Interviewer: The target is an antitoxin VbhA domain-containing protein, and the site is a mostly helical surface with adjoining loops. The binder is a nanobody.

Target sequence: MAYEPCRYAQRWPELFESLDDDQKQRVSDALANNRLEGWEPQRDDVADLADREAGRIDTAEYIRRTMSKVTGGDPV

Starting nanobody: EVQLVESGGGLVQAGGSLRLSCAASGSIAGANILGWYRQAPGKQRVVVASILSDGDAAYSNSVKGRFTISRDNAKNTVYLQMNSLKPEDTAVYYCWLLFFGGRQYWGQGTQVTVSS

Predicted structure:
Amino acid sequence: MAYEPCRYAQRWPELFESLDDDQKQRVSDALANNRLEGWEPQRDDVADLADREAGRIDTAEYIRRTMSKVTGGDPV
Amino acid sequence: EVQLVESGGGLVQAGGSLRLSCAASGSIAGANILGWYRQAPGKQRVVVASILSDGDAAYSNSVKGRFTISRDNAKNTVYLQMNSLKPEDTAVYYCWLLFFGGRQYWGQGTQVTVSS
């Protein structure tokens, strides 16, 4: 299926430039799944998804970065 | 609002296997990270295994090669297959779910006891 840019790819196109069409689609799909009430991805959230997709960071590093953003760091 | 219920814990001899299940009351398809943590008596809760929405997983060094995390989005269930169990694996195991935006949910925990 042909890639169609999501609004975050339109807002921060530089974050997607290193990705091929399949990679861009996977990042866009992950962001589309965030129809949770009240959450709007910031640039660094999109960058982490793109970095993992491009292979610039691995899954463990993605998790570490994500956990560093959560209030309190470790779940109570 | 999501509730997580773990099952599959119990008493097992060293070298044995257990499979933990974590049933979610709502969809896990939109979750950022799902995982299993464990807490041994008198110790801090630590991550055992994590899985992302695309199925990529990460494991602590102590369980690599022995444990496998998986997910079934259709059943809203996360699994932990634990093989070659050791007494050091004795702990309460907690299912954990992190949505994008930082919302977290925890299960009640299930006891795993590995006798030597």

Designer: All structures and binding effects here are model predictions, and experiments might show something different. Numbering is sequential along each chain and follows no antibody scheme.

Interviewer: Take leucine in place of Asp54 and valine in place of Asp56, in the binder's CDR2. Both aspartates form salt bridges with target Arg52. Asp54 also lies near target Glu53, and Asp56 touches target Thr59.

Designer: Predicted affinity rises, and this becomes the parent, the design that further replacements build on. Leu54 nestles among target Arg26, Val27, Leu49, Arg52 and Glu53, while Val56 keeps the Thr59 contact. Added packing and relief from charge repulsion probably outweigh the lost salt bridges.

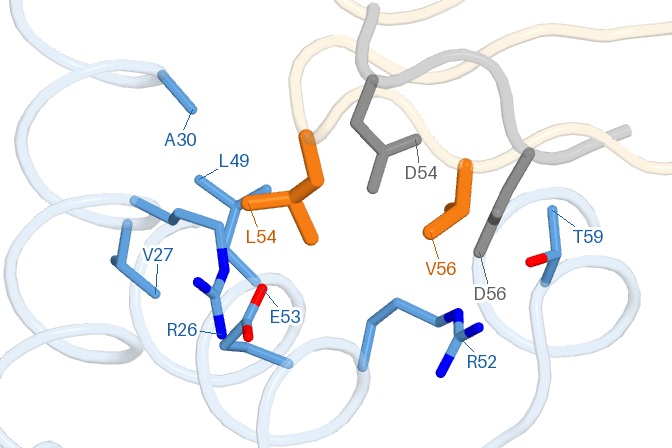
Leucine in place of Asp54 and valine in place of Asp56, old side chains gray and new orange, with target Arg26, Leu49, Arg52, Glu53 and Thr59 in blue. The close-ups each come from a single predicted structure, whose polar contacts are dashed; only those that persist from model to model count as bonds in the text.

Interviewer: What about aspartate in place of Gly30, tyrosine in place of Leu54 and leucine in place of Phe100? Gly30, in CDR1, grazes target Asn33 and Asn34. Phe100, in CDR3, rests against target Asn34, Trp39 and Leu49.

Designer: The variant comes out far behind in the prediction. It has no reliable bound arrangement, so contacts cannot explain why.

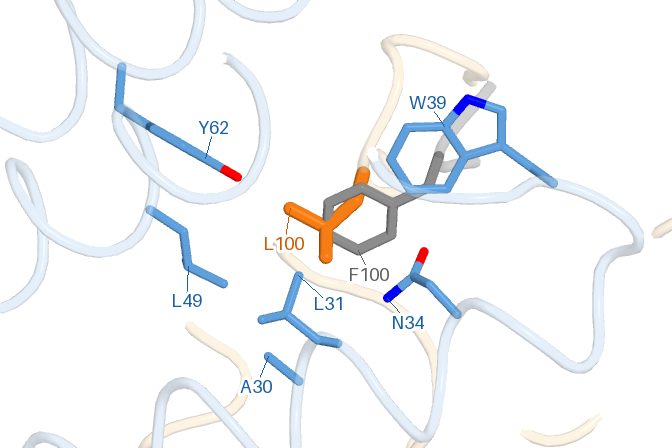
Leucine in place of Phe100, with target Asn34, Trp39 and Leu49.

Interviewer: And isoleucine in place of Leu98, a CDR3 residue touching target Val70?

Designer: Predicted affinity holds about level, so the parent stays. Ile98 reaches target Thr66 as well as Val70, and other contacts shift without a net benefit. Either hydrophobic shape seems acceptable here.

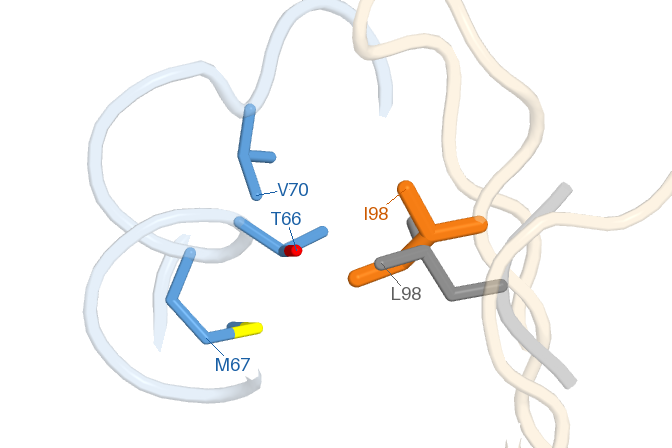
Isoleucine in place of Leu98, with target Thr66, Met67 and Val70.

Interviewer: Suppose we put tyrosine in place of Gly30, which hardly meets the target, and valine in place of Leu54, which sits in the patch around target Val27 and Leu49.

Designer: Predicted affinity falls. Tyr30 gains target Asn33 and Leu36, but Val54 retains only target Arg26. Valine is probably too short to span the patch.

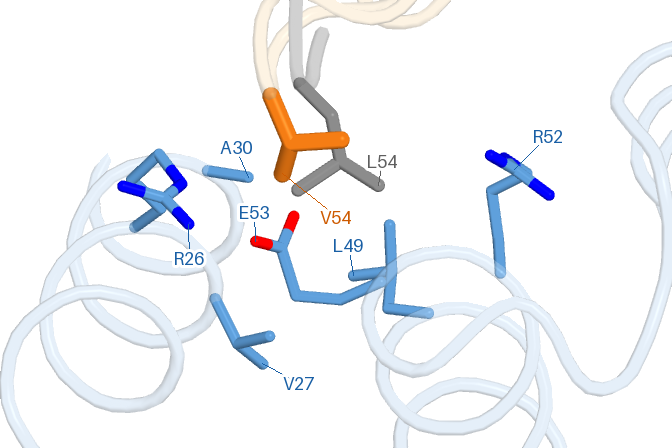
Valine in place of Leu54, with target Arg26, Val27 and Leu49.

Interviewer: Consider serine in place of Ala29, tyrosine in place of Leu54 and proline in place of Gly102. Ala29 touches target Asn33, Leu54 fills its patch, and Gly102 skims target Val70.

Designer: That comes out behind in the prediction. Tyr54 hydrogen-bonds to target Glu53 but gives up Val27, Leu49 and Arg52. Ser29 loosens its contact, Pro102 settles against Val70, and binder Leu52 loses target Ile63. The ring may fit the patch poorly, though the replacements aren't separated.

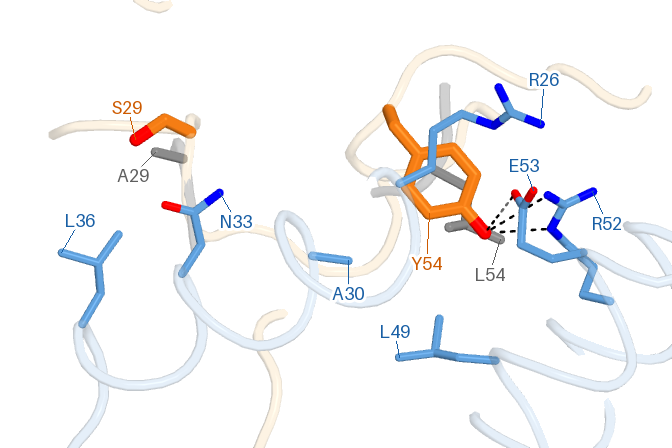
Tyrosine in place of Leu54 and serine in place of Ala29, with target Arg26, Ala30, Asn33 and Glu53.

Interviewer: How does tyrosine in place of Val56 fare? The valine lies against target Thr59.

Designer: It comes out ahead in the prediction and becomes the parent. Tyr56 lies along target Arg52 and Glu53 and hydrogen-bonds to the glutamate, which binder Leu54 stops touching. The ring likely covers the carbon stretches of those charged side chains while offering a polar tip.

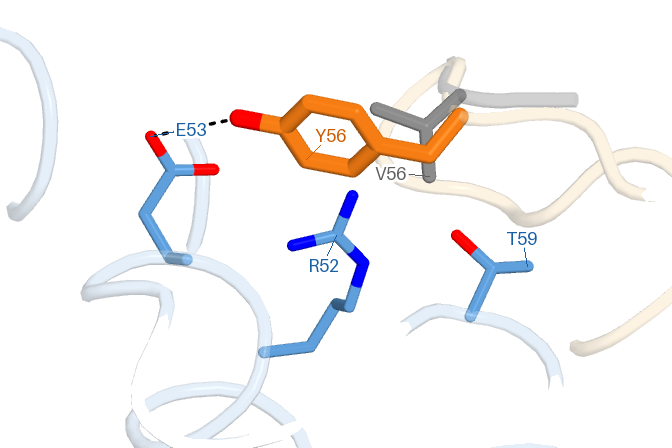
Tyrosine in place of Val56, with target Arg52, Glu53 and Thr59.

Interviewer: Now serine in place of Leu52, with isoleucine in place of Leu98. Binder Leu52 contacts target Arg52, Thr59, Tyr62 and Ile63, and Leu98 contacts target Val70.

Designer: Predicted affinity falls sharply. Ser52 keeps only Tyr62, and Ile98 shifts to target Met67. Since Ile98 alone makes little difference on the earlier parent, the likelier cause is a small polar serine leaving hydrophobic surface uncovered.

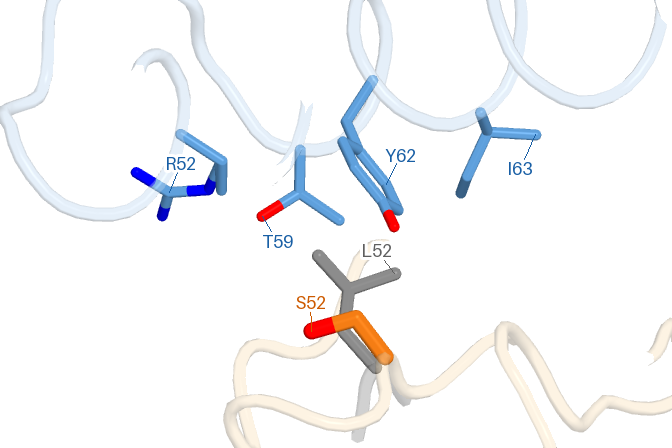
Serine in place of Leu52, with target Arg52, Thr59, Tyr62 and Ile63.

Interviewer: What of arginine in place of Gly30, valine in place of Leu34 and isoleucine in place of Leu52? Gly30 brushes target Asn33 and Asn34, Leu34 has no lasting target contact, and Leu52 has the partners just described.

Designer: Predicted affinity rises, and all three enter the parent. Arg30 leans on target Asn33, Ile52 holds target Thr59, Tyr62 and Ile63, and Leu54 regains target Glu53, although a few other contacts lapse. Arginine's reach may help while isoleucine preserves the hydrophobic packing, but no single replacement can take the credit.

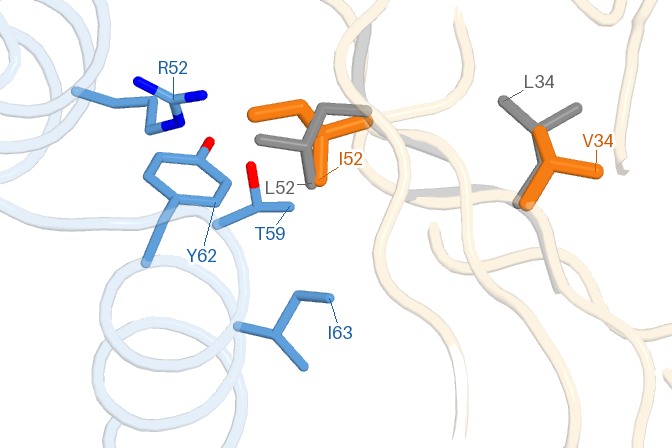
Isoleucine in place of Leu52 and valine in place of Leu34, with target Thr59, Tyr62 and Ile63.

Interviewer: Next, alanine in place of Leu54, glutamate in place of Tyr56 and threonine in place of Ala57. Leu54 fills its patch, Tyr56 now covers target Arg52, Glu53 and Thr59, and Ala57 just reaches Thr59.

Designer: This lands far behind in the prediction. Ala54 loses steady contact, and Thr57 adds little. Glu56 forms a salt bridge with Arg52 and a hydrogen bond with Thr59, which apparently cannot repay the lost packing.

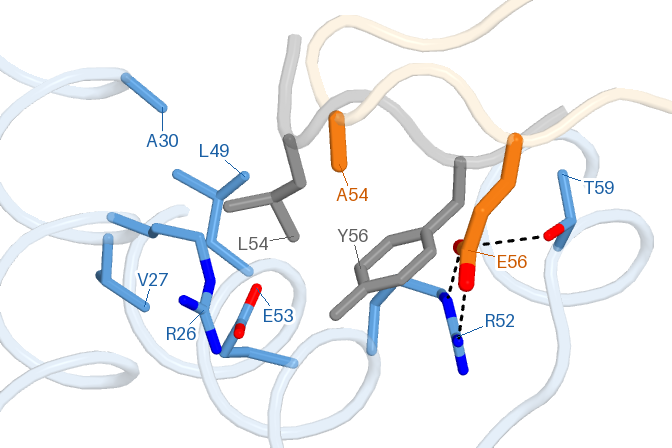
Glutamate in place of Tyr56 and alanine in place of Leu54, with target Val27, Leu49, Arg52 and Thr59.

Interviewer: And threonine in place of Ile52, isoleucine in place of Leu54 and glycine in place of Ala57? The old residues respectively cover the surface around target Tyr62, fill the Leu49 patch and graze Thr59.

Designer: There is a large fall in predicted affinity. Thr52 keeps only target Tyr62, and Ile54 only target Arg26 and Val27. Both sites lose packing, and the isoleucine suggests that shape matters at position 54 along with hydrophobicity.

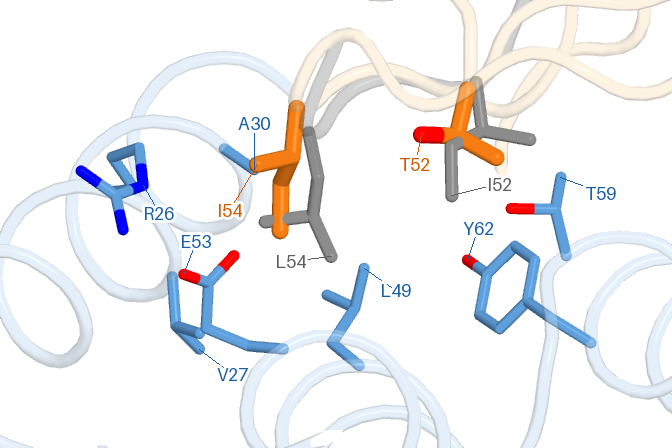
Isoleucine in place of Leu54 and threonine in place of Ile52, with target Arg26, Val27, Thr59 and Tyr62.

Interviewer: What happens with aspartate in place of Ala29 and glutamate in place of Leu54? Ala29 now only skims target Asn33 and Asn34, while Leu54's partners include target Glu53.

Designer: Predicted affinity falls steeply. Asp29 stays peripheral. Glu54 loses the leucine's packing and puts a negative charge beside Glu53, probably a double penalty.

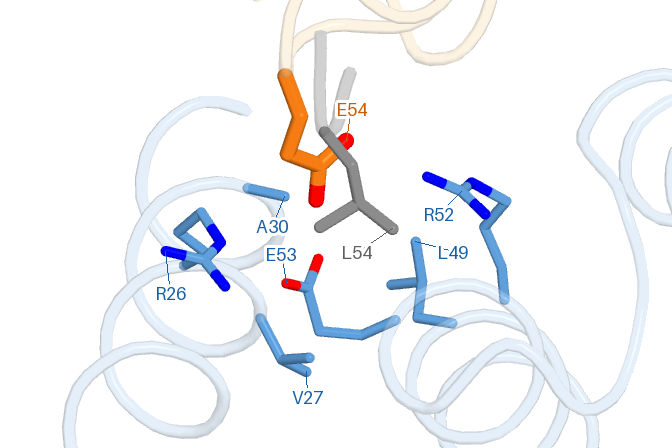
Glutamate in place of Leu54, with target Leu49, Arg52 and Glu53.

Interviewer: Take serine in place of Asn32, aspartate in place of Val34 and aspartate in place of Ser53. Asn32 hydrogen-bonds to target Tyr62, Val34 has no steady target partner, and Ser53 lightly touches target Ala30, Asn34 and Leu49.

Designer: The prediction puts it far behind. Ser32 loses Tyr62, although its backbone and Asp53 both hydrogen-bond to target Asn34. The contacts don't explain so large a loss. Binder position 34 usually faces a nanobody's core, so a charge there might disturb the fold.

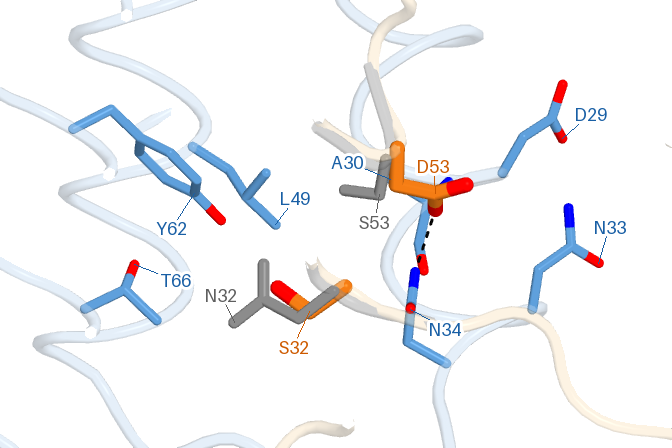
Aspartate in place of Ser53 and serine in place of Asn32, with target Ala30, Asn34 and Tyr62.

Interviewer: How about histidine in place of Tyr56? The tyrosine rests on target Arg52, Glu53 and Thr59, with a hydrogen bond to Glu53.

Designer: Predicted affinity falls. His56 keeps Arg52 and Thr59 but loses Glu53 entirely, suggesting that tyrosine's longer reach to the glutamate matters.

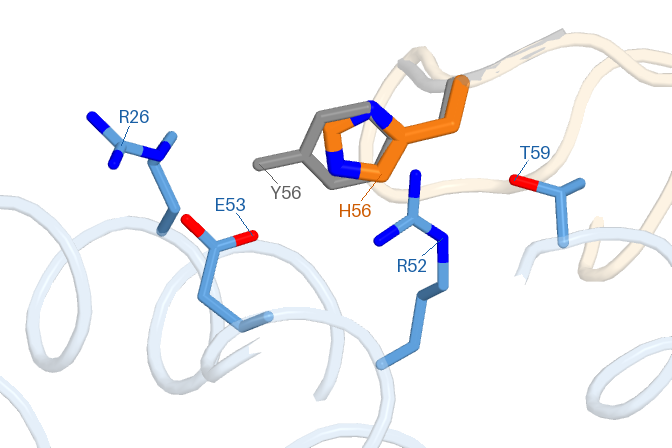
Histidine in place of Tyr56, with target Arg52, Glu53 and Thr59.

Interviewer: Consider methionine in place of Asn32, methionine in place of Phe100 and asparagine in place of Gly101. Asn32 bonds to target Tyr62, Phe100 meets target Asn34, Trp39 and Leu49, and Gly101 scarcely reaches Trp39.

Designer: The variant comes out ahead in the prediction and is the new parent. Met32 contacts target Asn34 and Thr66; Met100, target Asn34, Trp39 and Pro41; and Asn101, target Leu36 and Trp39. Binder Arg30 also hydrogen-bonds to the backbone of target Arg35, and framework Tyr37 meets target Val76. Together, the new side chains may follow the loop around Trp39 more closely.

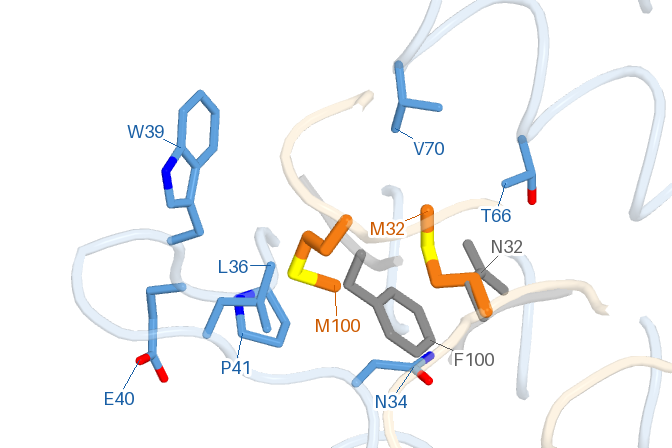
Methionine in place of both Phe100 and Asn32, with target Asn34, Trp39, Pro41 and Thr66.

Interviewer: Then glycine in place of Arg30, glutamate in place of Tyr56 and glycine in place of Asn101? Arg30 and Asn101 hold that target loop, and Tyr56 bonds to target Glu53.

Designer: Predicted affinity falls a long way. Glu56 pairs with target Arg52 and hydrogen-bonds to Thr59, but loses Glu53. Gly30 makes a backbone hydrogen bond to target Asn34, while Gly101 merely brushes target Trp39. Reduced coverage in both regions probably contributes.

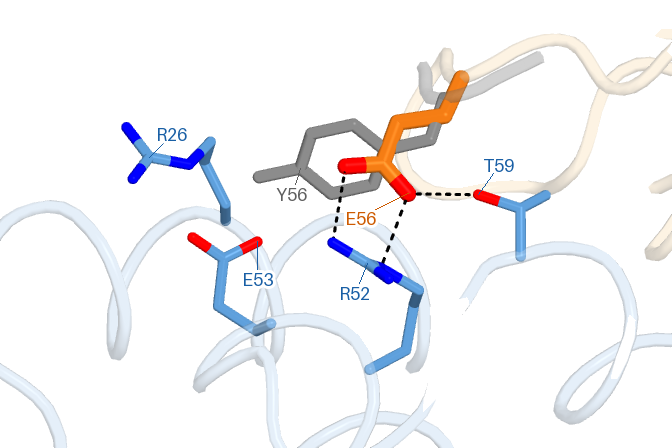
Glutamate in place of Tyr56, with target Arg52, Glu53 and Thr59.

Interviewer: What about aspartate in place of Leu54 and phenylalanine in place of Met100? Leu54's patch now includes target Ala30, and Met100 sits against target Asn34, Trp39 and Pro41.

Designer: Restoring those starting residues leaves the variant far behind in the prediction. No dependable pose emerges, so there are no contacts to interpret. Repulsion from target Glu53 is only a plausible contributor.

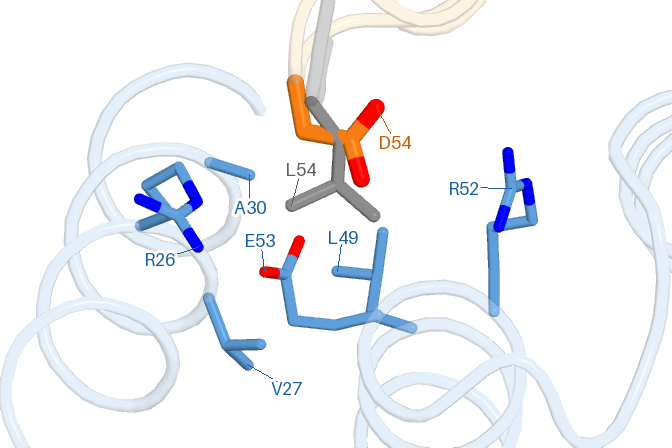
Aspartate in place of Leu54, overlaid on the parent's pose, with target Val27, Leu49, Arg52 and Glu53.

Interviewer: And glycine in place of Arg30, aspartate in place of Tyr56 and glycine in place of Asn101? Arg30 bonds to target Arg35, Tyr56 bonds to target Glu53, and Asn101 touches target Leu36 and Trp39.

Designer: Predicted affinity falls heavily. Asp56 forms a salt bridge with target Arg52 and touches Thr59, but the glycines make only glancing contact, and binder Phe99 loses target Leu36. Again, a salt bridge seems unable to offset the combined losses.

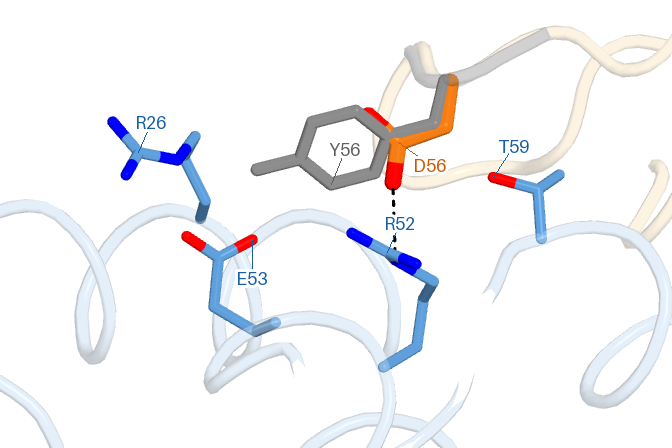
Aspartate in place of Tyr56, with target Arg52, Glu53 and Thr59.

Interviewer: Which design is best overall?

Designer: The current parent, carrying Arg30, Met32, Val34, Ile52, Leu54, Tyr56, Met100 and Asn101. It comes out far ahead of the start in the prediction, with a confidently modelled interface.

Its sequence: EVQLVESGGGLVQAGGSLRLSCAASGSIARAMIVGWYRQAPGKQRVVVASIISLGYAAYSNSVKGRFTISRDNAKNTVYLQMNSLKPEDTAVYYCWLLFMNGRQYWGQGTQVTVSS

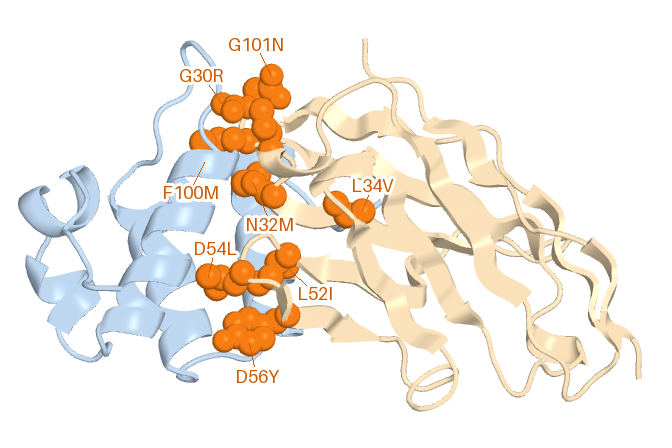
The whole final complex, with the target pale blue, the binder pale orange and side chains that differ from the start as orange spheres.

Interviewer: So what does this target want from a binder?

Designer: The predictions favor close packing by uncharged side chains in CDR2. That means leucine at 54 for the patch around target Val27 and Leu49, isoleucine or leucine at 52 against target Tyr62 and Ile63, and tyrosine at 56 to cover target Arg52 and bond to Glu53. Of these, only the preference at 56 rests on single replacements.

As a group, binder Arg30, Met32, Met100 and Asn101 are favored along the target stretch from Asn34 to Pro41, combining flexible packing with polar contacts. Hydrophobic binder residues Ile33, Trp96 and Leu98 cover the target helix from Ile63 to Val70.

The predictions argue against acidic residues at binder positions 54 and 56, despite the nearby target arginine. Variants with small polar residues at 52, with shorter, beta-branched or aromatic residues at 54, or with a charge at the presumably buried position 34 are also disfavored.